The binder covered a patch of ADP-ribose pyrophosphatase from Synergistota where the end of a helix, neighboring strands and a proline-rich loop came together. The surface offered exposed backbone and nonpolar side chains, with several arginines around its edges. All structures here, and every verdict on whether binding rose, fell or held, were computed rather than measured.

Target sequence: MIALREDRLEGETLYRGRILTLRRDRVRLPQGKEALREVVDHAIAVGVVAENDRGEILLVRQFRYAVGEELLEIPAGLVEPGEDVRETAHRELREETGFDAEEMTPLGRFYSSPGFCNEEIVLFLGRHLKPDPRPQDDDERIVLCPTPRQEVKRLLREGRLKDGKTLVALHQYLGMGDNHP

Starting binder sequence: GLSPKEKALQTIIALAKEKLKDSGLSDEEIEKNAKKAFKKFTRRYDFEFEDESAVNSLKDLVIGEVAK

Backbone model:
């Protein structure tokens, strides 16, 4: 087996923010040389493909400051202290759409950008949606965009979706019921 | 004429009266509560009122709220 592991020697926190920490570690490479690694520490995120009984997927549109664009995405948010990923899925779905799902089943998980960030994203499929809005929240502006399954397929084919977790989740969702993509 | 938002509200009120006619609420109570719920949800969430799918989800939210 070819050795690939890098061992942390020491590190320095460069920034601690509300949602991320940036650190710079010195590491030892398998061949014995040293290198610097810039790492963003980030909480686990959860995303939900929510299918209502009309066969629509509840997408949301919001402004993503980091890229300077409005993006069309699945509902998602960060795990809070004391929550497991399933609890987070239910909470974020309610907060962003006003619905909750009676069934919440795992759809996969992945690292969003492992070259510099340890964020892991856990995905769920939510079905049998019921109105279950949360109490009043902050001023965040989110546009609810229920999207029929065939329109989801079209958006994917035409490259109209740019958010990575949304692309992963929707391809996983469509692959479950469609052997000829 | 009515704006897309005003049309959505009138459609939702009509549907709420039909779906909740056996609820014990009067038509006047249903309409009052539907208007209140509509205002609540359109303040919290943004809807494109020309999009039938968006309006249908708003109908579900409003009727679900009135049915409580």
């Amino acid at each position: 087996m070819i050795a690939l592991r890098e061992d942390r020697l020491e590190g320095e926190t460069l920034y601690r923010g509300r949602i991320l920490t940036l650190r710079r570690d010195r590491v030892r490479l398998p061949q014995g040389k040293e290198a610097l690694r810039e790492v963003v520490d980030h909480a686990i995120a959860v995303g939900v493909v929510a299918e209502n009984d009309r066969g629509e997927i509840l997408l949301v549109r919001q402004f993503r400051y980091a890229v300077g664009e409005e993006l069309l995405e699945i509902p998602a948010g960060l795990v809070e202290p004391g929550e497991d990923v399933r609890e987070t899925a239910h909470r974020e779905l309610r907060e962003e759409t006003g619905f909750d799902a009676e069934e919440m089943t795992p759809l996969g998980r992945f690292y969003s950008s492992p070259g510099f960030c340890n964020e892991e994203i856990v995905l769920f499929l939510g079905r049998h949606l019921k109105p279950d809005p949360r109490p009043q929240d902050d001023d965040e502006r989110i546009v609810l965009c229920p999207t029929p399954r065939q329109e989801v397929k079209r958006l994917l084919r035409e490259g109209r979706l740019k958010d990575g977790k949304t692309l992963v989740a929707l391809h996983q969702y469509l692959g479950m019921g469609d052997n000829h993509p | 004429g009515l704006s897309p938002k005003e049309k959505a509200l009138q459609t939702i009120i009509a549907l709420a009266k039909e779906k909740l006619k056996d609820s014990g609420l009067s038509d006047e109570e249903i309409e009052k509560n539907a208007k209140k719920a509509f205002k609540k949800f359109t303040r919290r969430y943004d809807f494109e009122f020309e999009d039938e799918s968006a309006v249908n989800s708003l109908k579900d939210l409003v009727i679900g709220e009135v049915a409580k």

At the start, a binder loop laid Tyr45 against the end of the target helix and paired the backbone of Asp46 with target Ile142 and Leu144. The binder's second helix put Phe41 on target Pro133, while its third gathered Ser57, Asp60 and Leu61 around target Phe99. This design was the current lead as the trials began.

The first trial put glutamate in place of Asp60, and predicted binding was essentially unchanged. Like aspartate, glutamate formed a salt bridge with target Arg54 and rested against target Phe99, so the site apparently had room for an extra methylene. Asp60 stayed.

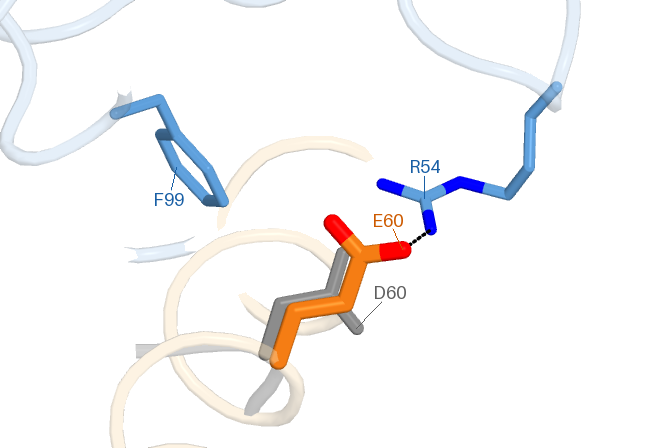
Glutamate (orange) in place of binder Asp60 (gray), with target Arg54 and Phe99 in blue. The close-ups each come from a single predicted structure, whose polar contacts are dashed; only those that persist from model to model count as bonds in the text.

With serine in place of Asp60, predicted binding was weaker. The complex could not be modelled reliably, but a short, neutral side chain cannot form a salt bridge with target Arg54. Taken with the glutamate result, this suggested that the charge mattered more than the exact length.

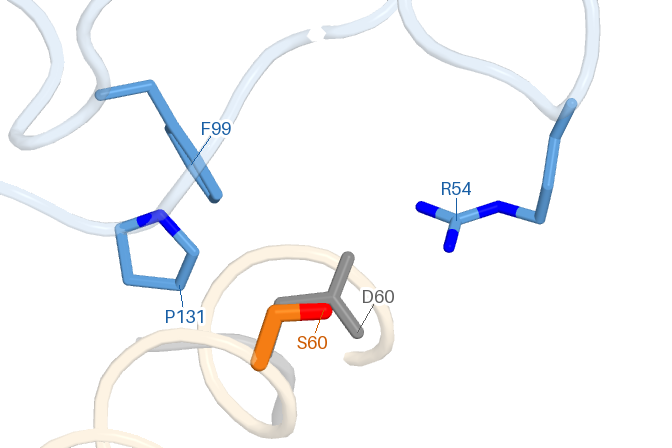
Serine in place of binder Asp60, with target Arg54, Phe99 and Pro131.

Glutamate in place of Asp46, together with valine in place of Leu61, was computed to be highly unfavorable. Asp46 had formed a salt bridge with target Arg141, and Leu61 had covered target Gly98, Phe99 and Pro131. The variant had no dependable binding geometry. Valine's shorter reach and poorer fit to a helix might have hurt, but the two substitutions could not be separated.

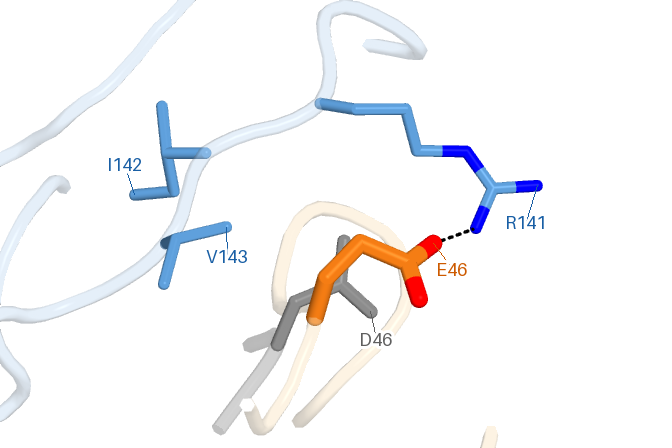
Glutamate in place of binder Asp46, with target Arg141, Ile142 and Val143.

Threonine in place of both Tyr45 and Asp60 made predicted binding much weaker. The tyrosine had lain across target Glu96, Thr97 and Gly98 and hydrogen-bonded to the backbone of target Arg94, Glu95 and Gly98. The variant's placement was uncertain, but threonine could supply neither that broad ring nor the charge at position 60, and either loss may have contributed.

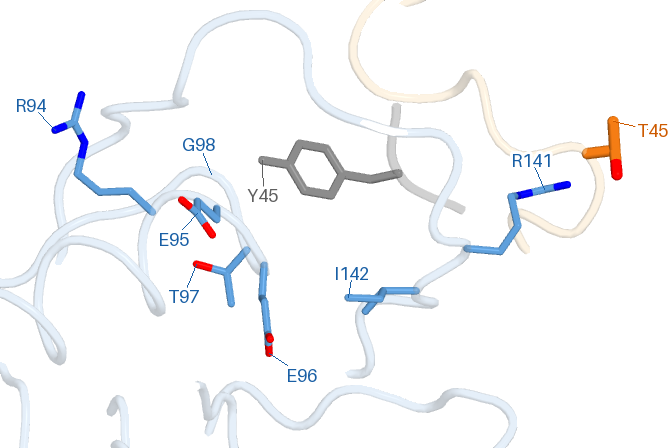
Threonine in place of binder Tyr45, laid onto the earlier design's pose, with target Arg94 through Gly98, Arg141 and Ile142.

The next trial combined aspartate in place of Ser57 with glutamate in place of Asp60, and predicted binding was again far weaker. No trustworthy model of the complex emerged. Since Glu60 alone had been harmless, suspicion fell on Asp57, which would have put a charge where serine met the nonpolar ring of target Phe99. The starting design remained the current lead.

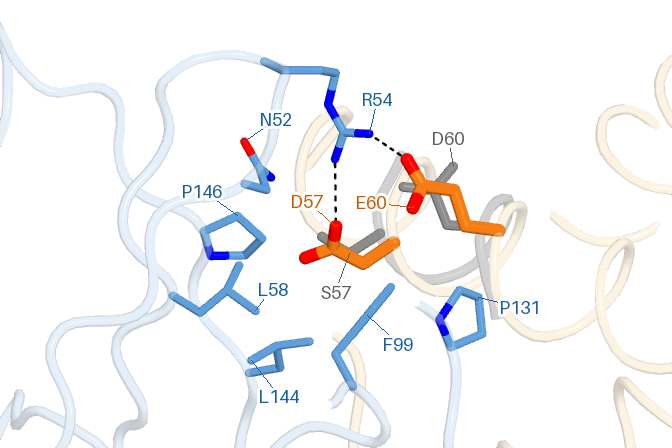
Aspartate in place of binder Ser57 and glutamate in place of Asp60, with target residues including Arg54, Leu58, Phe99 and Leu144.

Phenylalanine in place of Tyr45 was computed to be about neutral and was not kept. The ring still lay on target Glu96, Thr97 and Gly98, although the hydrogen bonds disappeared with the hydroxyl, and binder Arg44 settled against target Gln136. The ring therefore seemed to supply most of what tyrosine offered.

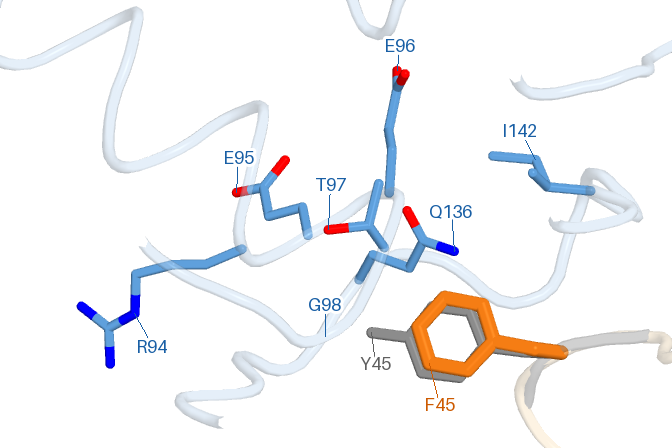
Phenylalanine in place of binder Tyr45, with target Arg94 through Gly98, Gln136 and Ile142.

Methionine in place of Arg44 made predicted binding much stronger. From the end of the second helix, arginine had only grazed target Arg134, Pro135 and Gln136, whereas methionine packed against Pro135. A flexible, nonpolar side chain plausibly suited the proline ring better than a charged one beside a target arginine. Binder Tyr45 also adjusted, reaching target Pro133 and exchanging its hydrogen bonds to the backbone of target Glu95 and Gly98 for one to that of Arg134. Binder Asp46 lost its backbone bond to target Ile142. This variant became the current lead.

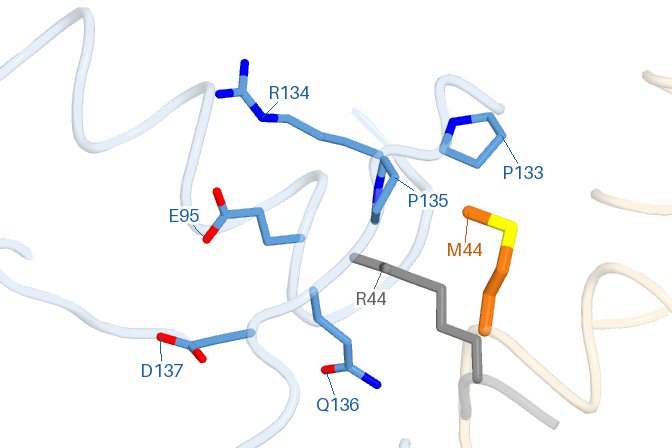
Methionine in place of binder Arg44, with target Glu95 and Pro133 through Asp137.

Tyrosine in place of Phe47, with serine in place of Asn56, left predicted binding about where it was. In the loop, tyrosine sat more fully on target Leu144, and on the third helix, serine hydrogen-bonded to target Arg54, which asparagine had scarcely reached. The added contacts brought no evident benefit, and neither substitution was retained.

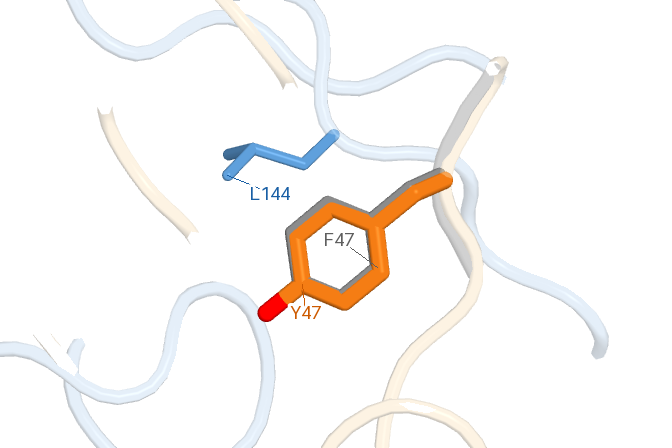
Tyrosine in place of binder Phe47, with target Leu144.

Predicted binding also held steady with leucine in place of Ser57. Leucine kept the contact with target Phe99 and extended to target Leu58, Leu144 and Pro146. Meanwhile, binder Tyr45 traded target Pro133 and Arg134 for Gly98 and Leu144, and binder Asp46 regained its bond to target Ile142. The site accepted nonpolar bulk, but the rearrangement may have offset any gain, and Ser57 stayed.

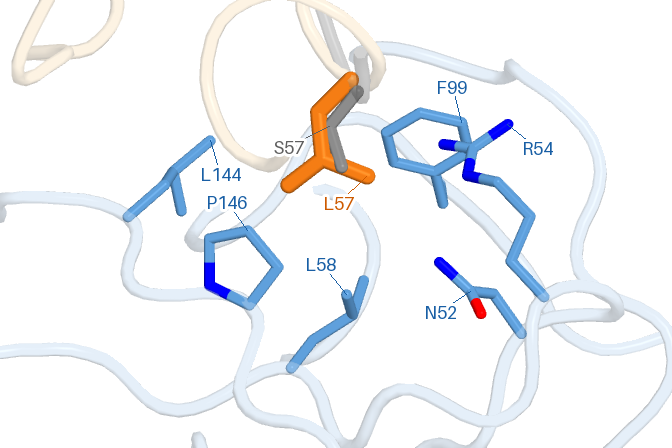
Leucine in place of binder Ser57, with target residues including Leu58, Phe99, Leu144 and Pro146.

Aspartate in place of Asn56 had little computed effect. It brought a negative charge near target Glu56, where asparagine had merely brushed target Arg54. Solvent or the nearby arginine may have softened the repulsion. The current lead stood.

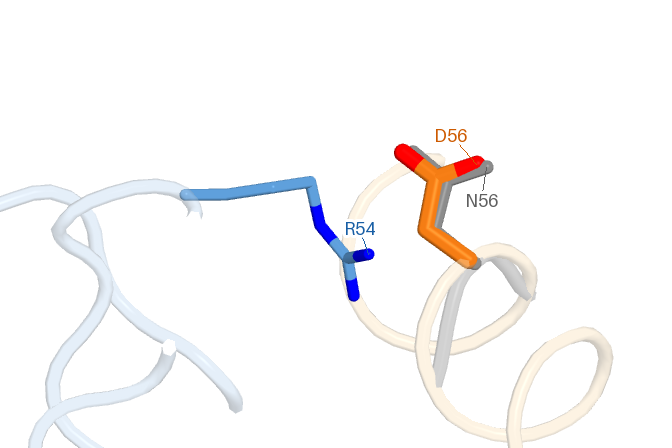
Aspartate in place of binder Asn56, with target Arg54.

With asparagine in place of Glu48, predicted binding was much the same. This loop position lost its salt bridge to target Arg61 and most of its contact with target Val143. Exposed ion pairs often gain little over being separately hydrated, which could explain the tolerance. Glu48 was left in place.

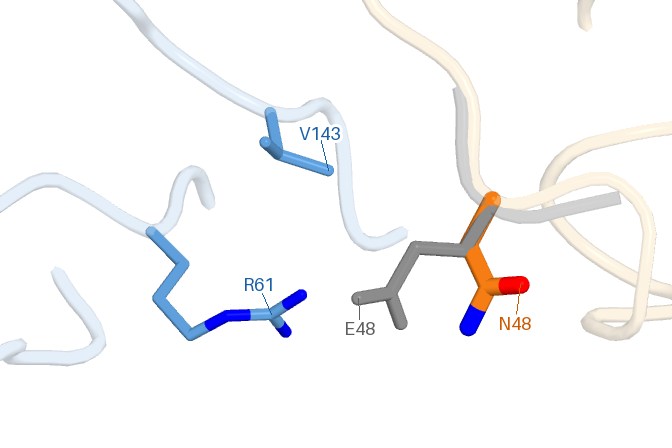
Asparagine in place of binder Glu48, with target Arg61 and Val143.

Isoleucine in place of Asp46, paired with alanine in place of Ser57, was computed to be favorable. Isoleucine gave up the salt bridge to target Arg141 but packed along target Arg141, Ile142 and Val143, keeping the backbone hydrogen bond to Leu144. Its branched side chain suits an extended backbone and can lie against an arginine's aliphatic stem. Alanine, a good helix former, kept the contact with target Phe99. Either could have supplied the gain, and both entered the current lead.

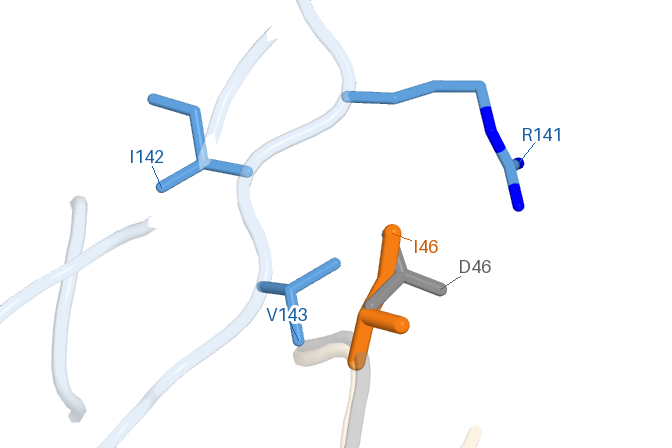
Isoleucine in place of binder Asp46, with target Arg141, Ile142 and Val143.

Leucine in place of Phe41 and alanine in place of Lys59 together gave stronger predicted binding. Leucine rested on target Pro133, as phenylalanine had. On the third helix, lysine had held a positive charge near target Arg54, while alanine made no lasting contact. Relief of that repulsion was a plausible cause, though a better fit at position 41 was also possible. Both were carried forward.

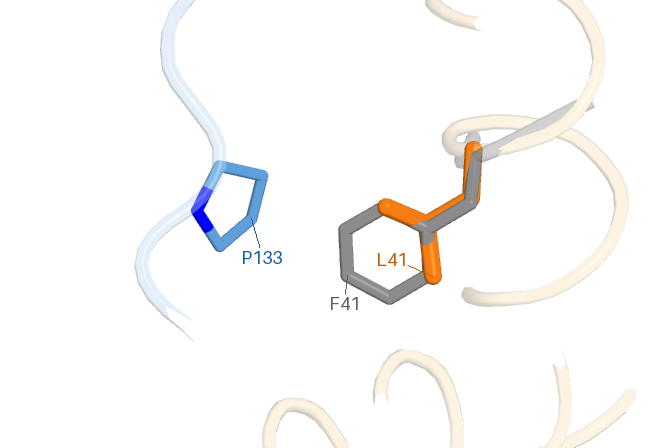
Leucine in place of binder Phe41, with target Pro133.

Histidine in place of Leu61, with aspartate in place of Glu65, was computed to be strongly unfavorable. Histidine still touched target Gly98, Phe99 and Pro131 and added a hydrogen bond to the backbone of Thr97. Farther along the binder helix, position 65 lost only a glancing contact with target Pro133. Burying a polar ring in leucine's place may have been costly, although the trial did not isolate it.

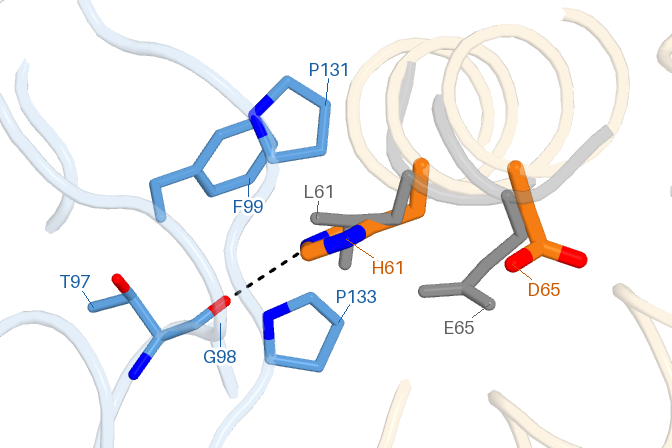
Histidine in place of binder Leu61 and aspartate in place of Glu65, with target Thr97, Gly98, Phe99, Pro131 and Pro133.

Valine in place of Ala54 made no appreciable difference to predicted binding. Both residues, early in the third helix, only skimmed target Leu144 and Pro146, so the extra methyl groups apparently found little to engage. Alanine stayed.

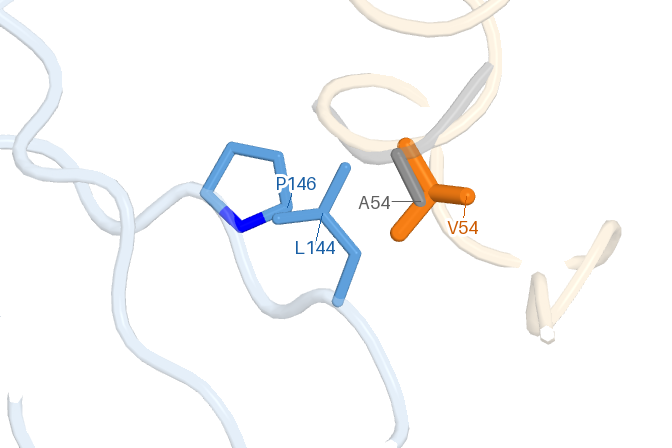
Valine in place of binder Ala54, with target Leu144 and Pro146.

When asparagine in place of Glu48 was combined with tyrosine in place of Leu61, predicted binding was far weaker. Asn48 made no persistent contact, but it had been tolerated alone in an earlier lead, which pointed to Tyr61. That tyrosine kept leucine's partners and hydrogen-bonded to the backbone of target Thr97, yet binder Tyr45 lost its hold on target Arg94 and Glu96. The larger ring may have crowded its neighbor.

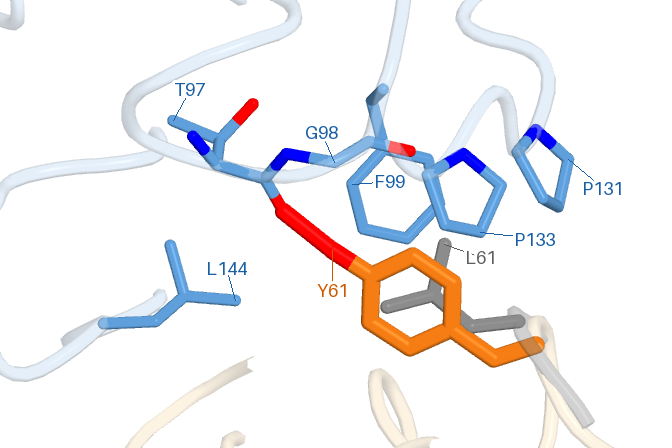
Tyrosine in place of binder Leu61, with target Thr97, Gly98, Phe99, Pro131, Pro133 and Leu144.

Leucine in place of Ala57, with phenylalanine in place of Leu61, was computed to be very unfavorable as well. Leu57 again spread over target Leu58, Phe99, Leu144 and Pro146, and Phe61 added target Pro133 to leucine's contacts. Binder Tyr45 and Ala54 gained packing on target Leu144 and Pro146, respectively. However, binder Met44 left target Pro135, and Tyr45 again lost target Arg94 and Glu96. Leu57 had been tolerated earlier, so the ring at 61 was the likelier cause, though their combined bulk could have mattered. Neither was kept.

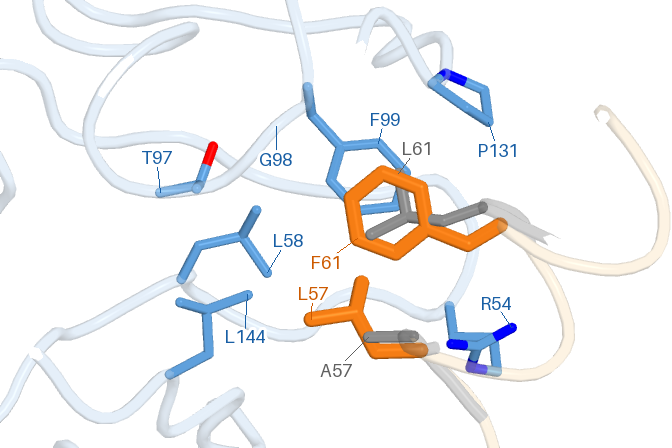
Phenylalanine in place of binder Leu61 and leucine in place of Ala57, with target residues including Leu58, Gly98, Phe99, Pro131 and Leu144.

The best design overall thus differed from the start by Leu41, Met44, Ile46, Ala57 and Ala59, and its predicted binding was much stronger, with a confidently modelled interface.

Final binder sequence: GLSPKEKALQTIIALAKEKLKDSGLSDEEIEKNAKKAFKKLTRMYIFEFEDESAVNALADLVIGEVAK

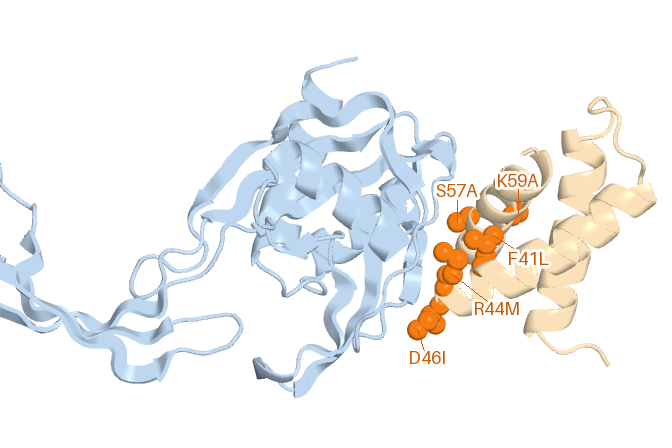
The final complex, with the target in pale blue, the binder in pale orange and the side chains that differ from the start as orange spheres.

The predictions favored a largely nonpolar grip from the end of the binder's second helix and the following loop. Methionine at 44, against target Pro135, was the clearest single gain. Position 45 appeared to need an aromatic ring on the target helix, with the hydroxyl optional. Isoleucine at 46, backbone-paired with target Leu144, was favored jointly with alanine at 57, as was leucine at 41 with alanine at 59. On the third helix, the predictions favored an uncharged residue at 57, an acid at 60 facing target Arg54, and leucine at 61 over target Gly98, Phe99 and Pro131.

The changes tried at binder positions 47, 48, 54 and 56 mattered little in the models. The predictions argued against putting an acid at 57, removing the one at 60, or replacing Leu61 with a shorter, polar or aromatic side chain, although every replacement at 61 came with a second substitution.